An arginine on one of the target's helices stood out at this site, with leucines and a proline nearby and other charged side chains around them. The target was small ribosomal subunit protein bS16 from Oleidesulfovibrio alaskensis, and the binder was an antibody Fv. Every structure and effect on binding described here was a prediction model's presumably reasonable guess, and none was measured.

Target sequence: MAVKLRLTRMGNKKRAFYRIIAINSEARREGRPLDYIGYYNPMVDPAEVKIDTEKVQKWLERGAEPTDTVRALLKKNAQ

Starting design: VH: QVQLLESGAELARPGASVKLSCKASGYTFTKFPMQWVRQRPGQGLEWIGAINPKDGDTRYSQKFKGKATLTADTSSSTASMQLSSLASEDSAVYYCARMNIVVSYWGQGTSVTVSS VL: DIQMTQSPSSLSASLGGKVTITCKANQDINDKLAWYQHKPGKGPRLLIYYAAVRMSGISSRFSGSGSGRDYSFSISNLEPEDAATYYCLQGYTSSLTFGGGTKLEIK

Folding the sequences together gives this model.
């Protein structure tokens, strides 16, 4: 079973908002998330990011792979 | 509470073998690989190898192939490392650890002294 | 085995200063790199994971950066407690590699 950490878009045309989720990459494209890890709101300046680092560490230890976008958010929000 | 309790200090002669043990508690032993790491006096940390207790799969650093043999006993939640053909260069502190780039749980270390 | 070249091997710096340590891999390791602190008599402490993400409870004085093969670790506003040996660790595969270590002394 391959688990990805990825963004899922929420919000509407005018206001993008993303959840950061753990999901089985072999499930259907709209399969249910295994876990909710945080969110990313690019519509404010500076962009708002919230990440549950304990959950991230647990999923990464279990072999989850972040998408390039999630990896970038993790690295940028180390500040 | 994740705890890794290592066996006691070993004193050995050149050419002998020793077996070090590491008892895990506070987590499901079969869910995570067990790593072994050594530190010689005045030297850095060296990764020796890892074992997956679920299926017994092992990985070894090239430097330690033929030197170290890793096993795991799921009924006792115990990982073991046998060091063979001991030489003075094998004198070190040996750690078991549930560790990688995202987690870090370490045993207290076992001293092995090889003397002629 | 993936090779990690860490430099410098030792470093001396003043309180309140800043230091930078580097690790270079012999292949792309896709940010699967951590920074550890090791003090005598204590177990190694994970400071930074996935190249740049601080562990919970780690001061923002510690930072990591880099990508691909080239990674950096910095400590700003040095304090006496920062005296330790620091290691990078790659985990691109299940076969891990520590860098050679950097011993940091505080003057």
């Amino acid at each position: 079973m391959a688990v990805k950490l990825r963004l899922t878009r929420m919000g509407n045309k005018k206001r993008a908002f993303y959840r950061i989720i753990a999901i089985n990459s072999e499930a259907r494209r709209e399969g249910r998330p295994l876990d909710y890890i945080g969110y990313y709101n690019p519509m404010v300046d500076p962009a708002e990011v919230k990440i549950d680092t304990e959950k991230v560490q647990k999923w990464l230890e279990r072999g989850a792979e972040p998408t390039d976008t999630v990896r970038a958010l993790l690295k940028k929000n180390a500040q | 509470q994740v705890q890794l309790l290592e066996s006691g200090a070993e004193l050995a002669r050149p050419g002998a073998s020793v077996k070090l043990s590491c008892k895990a508690s506070g987590y499901t032993f079969t869910k995570f690989p067990m790593q072994w790491v050594r530190q010689r006096p005045g030297q850095g940390l060296e990764w020796i190898g890892a074992i997956n207790p679920k299926d017994g799969d092992t990985r070894y650093s090239q430097k330690f192939k033929g030197k170290a043999t890793l096993t795991a006993d799921t009924s006792s939640s115990t990982a073991s490392m046998q060091l063979s053909s001991l030489a003075s260069e094998d004198s070190a502190v040996y750690y078991c650890a549930r560790m990688n780039i995202v987690v870090s749980y370490w045993g207290q270390g076992t001293s092995v002294t090889v003397s002629s | 085995d993936i090779q990690m070249t860490q430099s410098p091997s030792s470093l001396s710096a003043s309180l309140g200063g800043k230091v930078t340590i580097t690790c270079k891999a012999n292949q792309d390791i896709n940010d699967k790199l951590a920074w550890y602190q090791h003090k005598p008599g204590k177990g190694p402490r994970l400071l930074i994971y996935y190249a740049a993400v601080r562990m919970s409870g780690i001061s923002s004085r510690f930072s990591g950066s880099g990508s691909g093969r080239d990674y950096s670790f910095s400590i700003s506003n040095l304090e006496p407690e920062d005296a330790a040996t620091y290691y990078c660790l790659q985990g691109y595969t299940s076969s891990l590699t520590f860098g050679g270590g950097t011993k940091l002394e505080i003057k």

Numbering runs sequentially along each chain. Binder residues are labelled heavy-chain or light-chain, and all others belong to the target. At the start, the light chain lay against Gln57, Leu60, Pro66, Arg71, Leu74 and Lys75, while the heavy chain gathered around Glu61. Each variant was made from the incumbent, the best design so far, and compared with it.

The first replacement was heavy-chain V102P, in CDR-H3, where the valine had rested against Leu60 and Glu61. The modelled interface improved, and the variant became the incumbent. Proline kept the Leu60 contact, and heavy-chain Lys31 gained a hydrogen bond to the Arg62 backbone, although light-chain Lys32 lost its salt bridge to Glu65. The ring may have steadied the loop while keeping a nonpolar surface against the leucine.

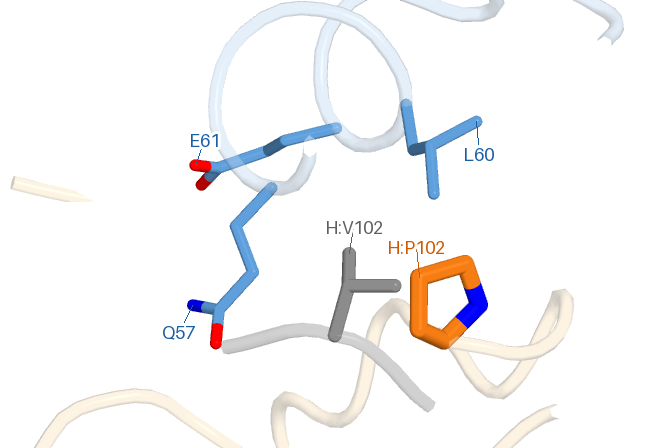
Heavy-chain V102P beside Gln57, Leu60 and Glu61, with the old side chain gray, the new one orange and target residues blue. Each close-up shows one of several predicted models, with close polar atoms joined by dashes; some don't hold up in repeat predictions, and the text doesn't count them.

Light-chain A52M lengthened a CDR-L2 alanine that had only grazed Lys75 and Ala78. It came out far behind in the prediction. Methionine reached Lys75 and Gln79, so the contacts alone did not explain the loss; the larger side chain may have been hard to accommodate.

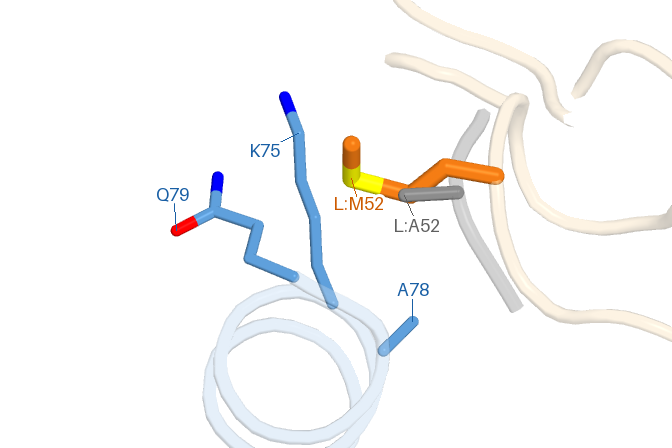
Light-chain A52M with Lys75, Ala78 and Gln79.

In CDR-L1, light-chain K32Y replaced a lysine that lay against Arg71 despite their shared positive charge. The modelled interface deteriorated. Tyrosine both contacted the arginine and hydrogen-bonded to it, but light-chain Ser56 lost a hydrogen bond to Glu54. Relieving a local repulsion apparently did not make up for changes elsewhere.

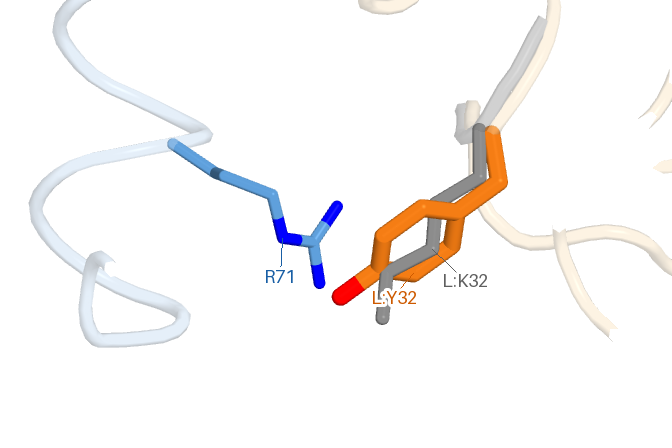
Light-chain K32Y next to Arg71.

Light-chain N30Q and R54D were tried together. The asparagine had hydrogen-bonded to Arg71 through its backbone, and the arginine had brushed Ala78 and Gln79. The prediction put the pair far behind. Glutamine hardly reached Arg71, aspartate found no lasting partner, and light-chain Tyr50 came off Leu60. The weaker hold on Arg71 may have contributed, though the replacements could not be judged separately.

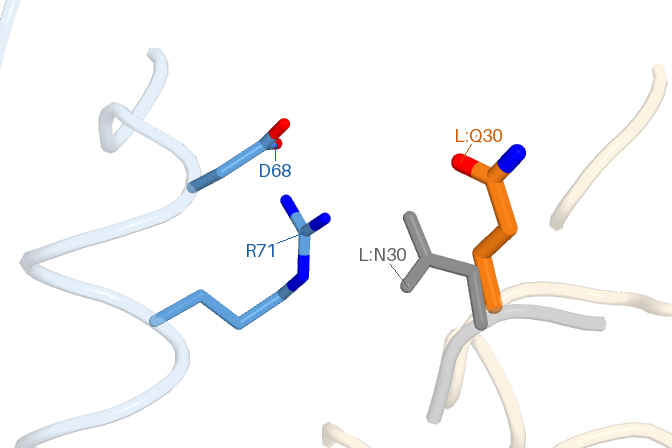
Light-chain N30Q with Asp68 and Arg71.

Another variant combined light-chain N30I, at the same Arg71 contact, with light-chain Y49T, at a framework tyrosine that leaned on Leu60. Here the modelled interface deteriorated sharply, and the antibody could not be placed reliably. Threonine was perhaps too short to cover the leucine, or isoleucine unsuited to its charged surroundings.

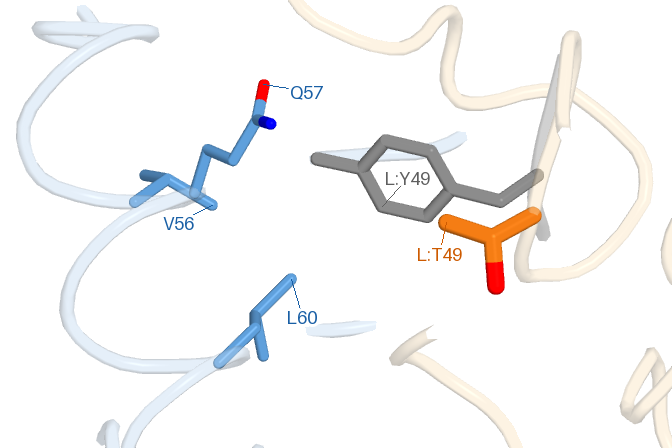
Light-chain Y49T with Val56, Gln57 and Leu60.

Heavy-chain Y105N, at a CDR-H3 tyrosine that skimmed Glu61, came with light-chain N30D, again at the asparagine bonded to Arg71. This variant came out ahead in the prediction, and both replacements were carried forward. Aspartate kept the backbone hydrogen bond and added a salt bridge to Arg71, despite the negative Asp68 nearby. The new asparagine made no steady contact, while heavy-chain Pro102 now touched Gln57. Charge pairing was a plausible reason for the gain, but it was not isolated.

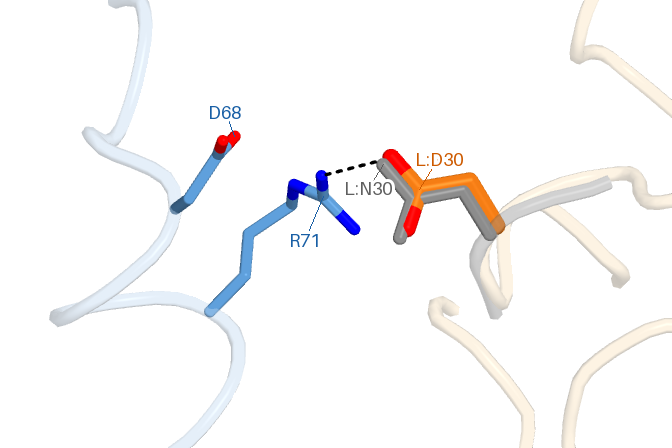
Light-chain N30D between Asp68 and Arg71.

Light-chain Y50F and S56R both altered CDR-L2. The tyrosine had spread over Leu60, Pro66, Arg71 and Leu74, and the serine's backbone had hydrogen-bonded to Gln57. The result fell behind the incumbent in the prediction. Phenylalanine lost Leu60 but held the rest. Arginine kept the backbone bond and reached Glu54, yet brought its positive charge close to Lys58. Either the reduced coverage or that repulsion could have been responsible.

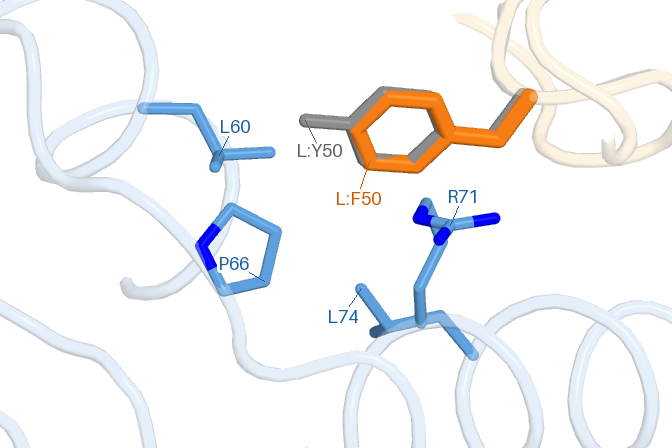
Light-chain Y50F with Leu60, Pro66, Arg71 and Leu74.

Heavy-chain V103I enlarged a CDR-H3 valine that sat against Glu61, and light-chain R54L replaced an arginine in glancing contact with Ala78. A large deterioration of the modelled interface followed. Isoleucine still met Glu61, leucine made no lasting contact, and light-chain Gly64 gained a backbone hydrogen bond to Gln79. These modest shifts did not account for the loss.

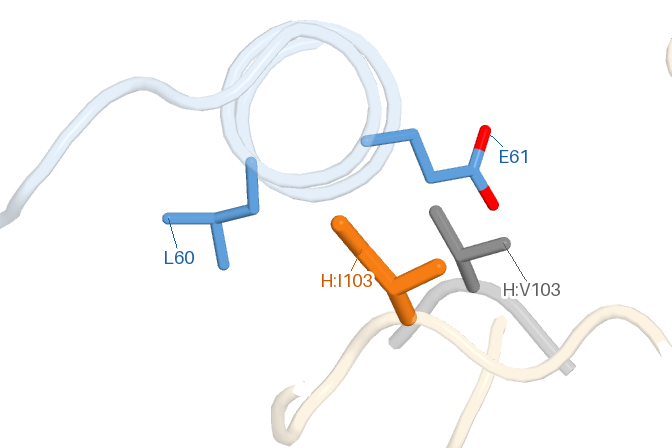
Heavy-chain V103I near Leu60 and Glu61.

Heavy-chain P102T was paired with light-chain D30S. The proline had touched Gln57 and Leu60, and the aspartate had held Arg71 by a salt bridge and a backbone hydrogen bond. The pair came out behind in the prediction. Threonine retained only Leu60, serine scarcely met Arg71, and light-chain Tyr50 left Leu60. A looser CDR-H3, the missing charge pair or both may have been the cause.

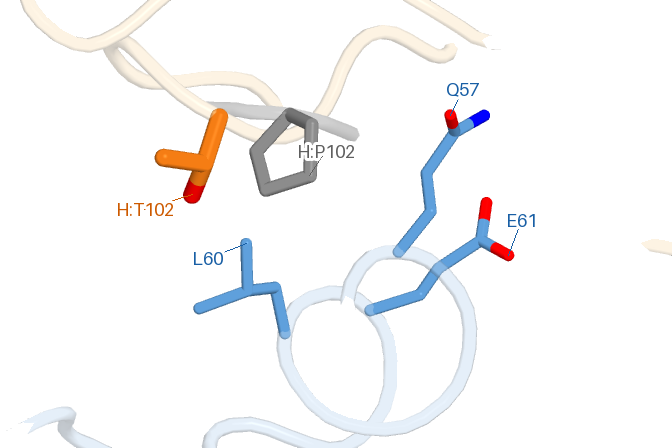
Heavy-chain P102T with Gln57, Leu60 and Glu61.

Light-chain Y49E and Y50W changed neighbouring tyrosines, the former on Leu60 and the latter across Leu60, Pro66, Arg71 and Leu74. The modelled interface deteriorated severely, leaving no dependable binding arrangement. A carboxylate would be a poor partner for leucine, and tryptophan may have been too bulky for the space.

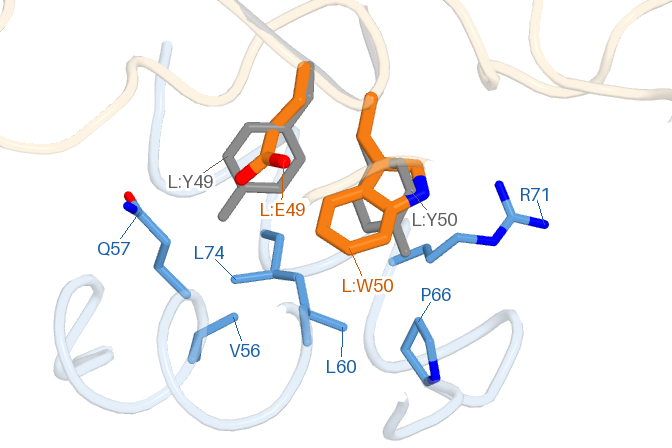
Light-chain Y49E and Y50W laid onto the earlier design's pose, with Val56, Gln57, Leu60, Pro66, Arg71 and Leu74.

Heavy-chain V103T and light-chain A52S each introduced a hydroxyl, at the valine against Glu61 and at the alanine bordering Lys75, Ala78 and Gln79. In the prediction this variant finished far behind. Threonine added a hydrogen bond to the Glu61 backbone and serine remained marginal, but light-chain Gly66 lost its backbone hydrogen bond to Lys75. That loss, or the cost of stripping water from the hydroxyls, may have outweighed the new bond.

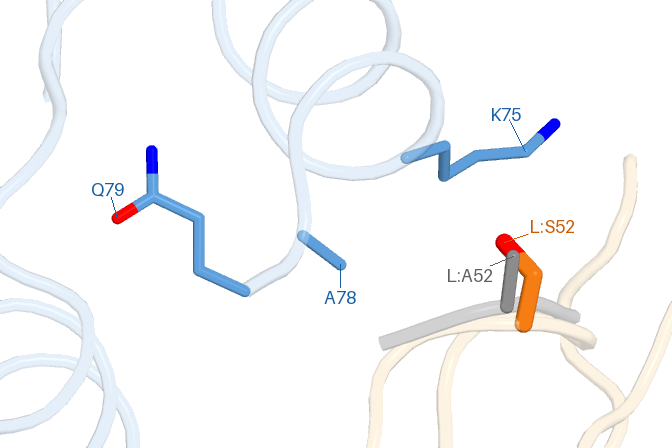
Light-chain A52S with Lys75, Ala78 and Gln79.

Light-chain D30S, at the salt bridge to Arg71, was tried again, now with light-chain M55I at a CDR-L2 methionine touching Gln57. The modelled interface was essentially unchanged in quality, and the incumbent stayed. Isoleucine preserved the Gln57 contact, while serine again made little contact with Arg71. Unless isoleucine compensated, the salt bridge was dispensable, which pointed toward heavy-chain P102T as the costlier half of the earlier pairing.

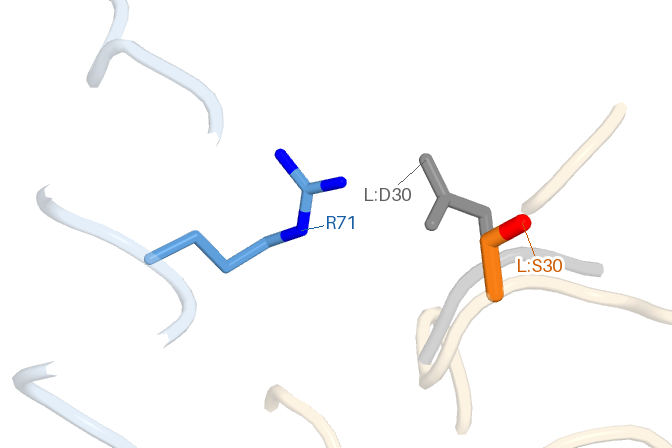
Light-chain D30S beside Arg71.

On its own, light-chain V53E put a charge in place of the CDR-L2 valine resting on Leu74. It came out far behind in the prediction, with no trustworthy placement on the target. Although Lys75 was near, burying a carboxylate against leucine was probably too costly.

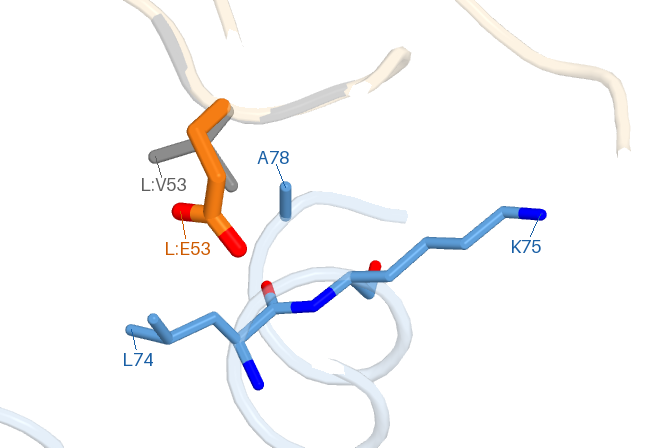
Light-chain V53E laid onto the earlier design's pose, with Leu74, Lys75 and Ala78.

Heavy-chain I101V shortened a CDR-H3 residue with no steady target contact, while light-chain S56L replaced the serine whose backbone bonded to Gln57. The modelled interface improved, making this the new incumbent. Leucine kept the bond and settled against Thr53, Glu54 and Gln57, whereas the valine stayed clear of the target. Leucine probably helped by covering more of the helix without the charge that arginine had brought, although an indirect effect of the valine remained possible.

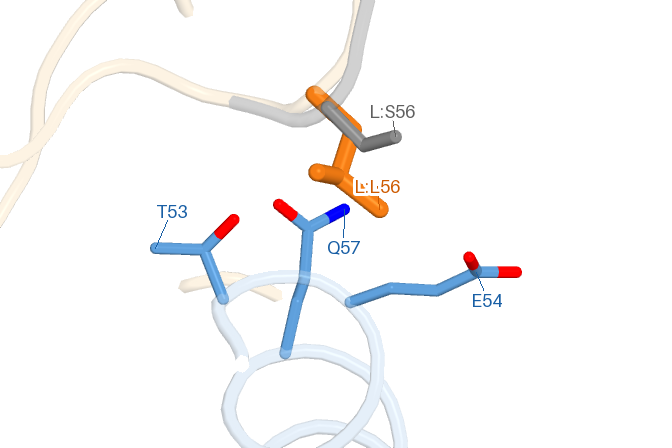
Light-chain S56L with Thr53, Glu54 and Gln57.

Light-chain Y50M and A51G changed the tyrosine then lying on Pro66, Arg71 and Leu74 and an alanine just within reach of Lys75. The prediction left this variant far behind. Methionine lost Pro66, glycine made no steady contact, and heavy-chain Lys31 lost its bond to Arg62, though light-chain Asp31 gained a salt bridge to Arg71. A flexible side chain may have substituted poorly for the flat ring, and glycine may have loosened the loop.

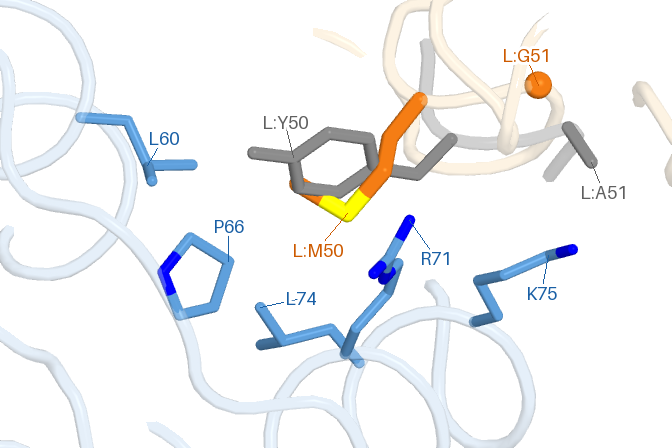
Light-chain Y50M and A51G with Leu60, Pro66, Arg71, Leu74 and Lys75.

Light-chain D31Q replaced the CDR-L1 aspartate that lay against Lys75 and formed a salt bridge with it. The modelled interface deteriorated greatly, and the antibody's position became uncertain. Glutamine, longer and neutral, presumably could not reproduce the charge pairing.

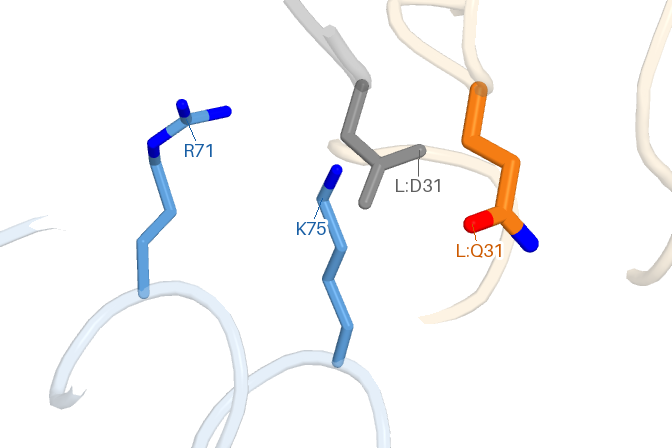
Light-chain D31Q with Arg71 and Lys75.

Light-chain D31G removed that same partner of Lys75 altogether. It came out behind in the prediction, though by less than glutamine had. Glycine only brushed Arg71, and light-chain Lys32 moved against that arginine. Both results suggested that the salt bridge mattered, and that an empty space was easier to tolerate than an ill-fitting side chain.

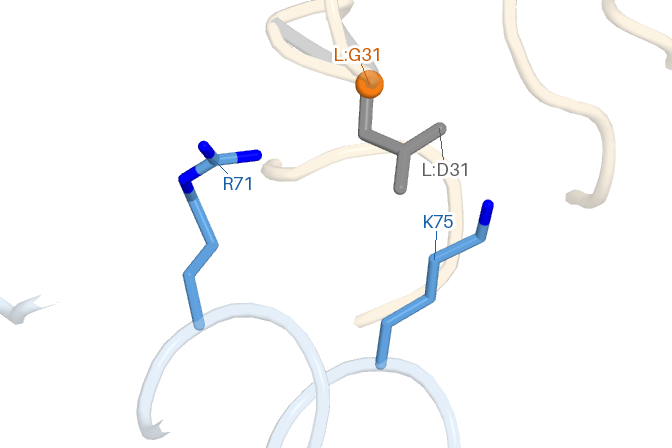
Light-chain D31G with Arg71 and Lys75.

Heavy-chain F32I, at a CDR-H1 phenylalanine skirting Glu61, Arg62 and Gly63, accompanied light-chain Y50T, at the tyrosine over Pro66, Arg71 and Leu74. The modelled interface deteriorated heavily, and no reliable pose emerged. Losing the tyrosine's broad surface seemed the likelier cause, since the phenylalanine had been peripheral, but their effects were not separated.

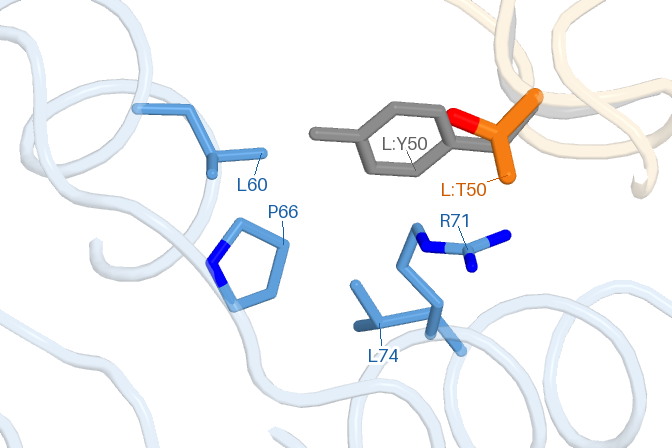
Light-chain Y50T laid onto the earlier design's pose, with Leu60, Pro66, Arg71 and Leu74.

The best design overall carried heavy-chain I101V, V102P and Y105N with light-chain N30D and S56L. It came out far ahead of the start in the prediction, and its interface was modelled with confidence.

Final design: VH: QVQLLESGAELARPGASVKLSCKASGYTFTKFPMQWVRQRPGQGLEWIGAINPKDGDTRYSQKFKGKATLTADTSSSTASMQLSSLASEDSAVYYCARMNVPVSNWGQGTSVTVSS VL: DIQMTQSPSSLSASLGGKVTITCKANQDIDDKLAWYQHKPGKGPRLLIYYAAVRMLGISSRFSGSGSGRDYSFSISNLEPEDAATYYCLQGYTSSLTFGGGTKLEIK

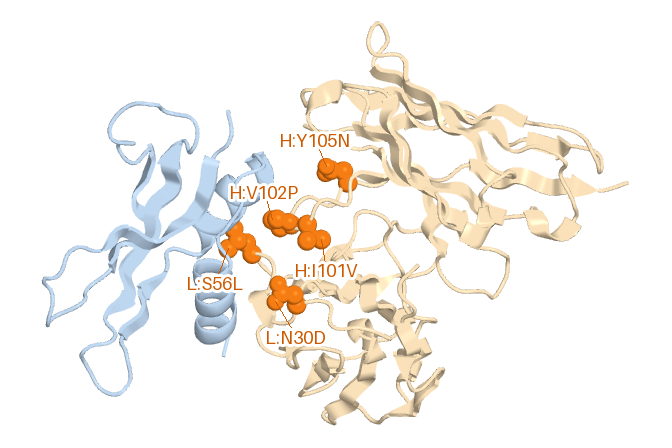
The whole final complex, with the target pale blue, the binder pale orange and side chains that differ from the start as orange spheres.

The predictions favored nonpolar cover for Leu60, Pro66 and Leu74, supplied by light-chain Tyr49, Tyr50 and Val53 and heavy-chain Pro102. Along the basic helix, they favored a short acidic side chain at light-chain position 31 for Lys75, with the case for light-chain Asp30 at Arg71 less firm. Light-chain Leu56 suited the surface of Thr53, Glu54 and Gln57, and heavy-chain Val103 remained the preferred neighbour of Glu61. They disfavored a negative charge against Leu74, methionine in place of light-chain Ala52 and tyrosine in place of light-chain Lys32. Every variant that altered either of the two light-chain tyrosines also fell behind, although always with a second replacement present. An added hydrogen bond or contact was not by itself enough to improve the modelled interface.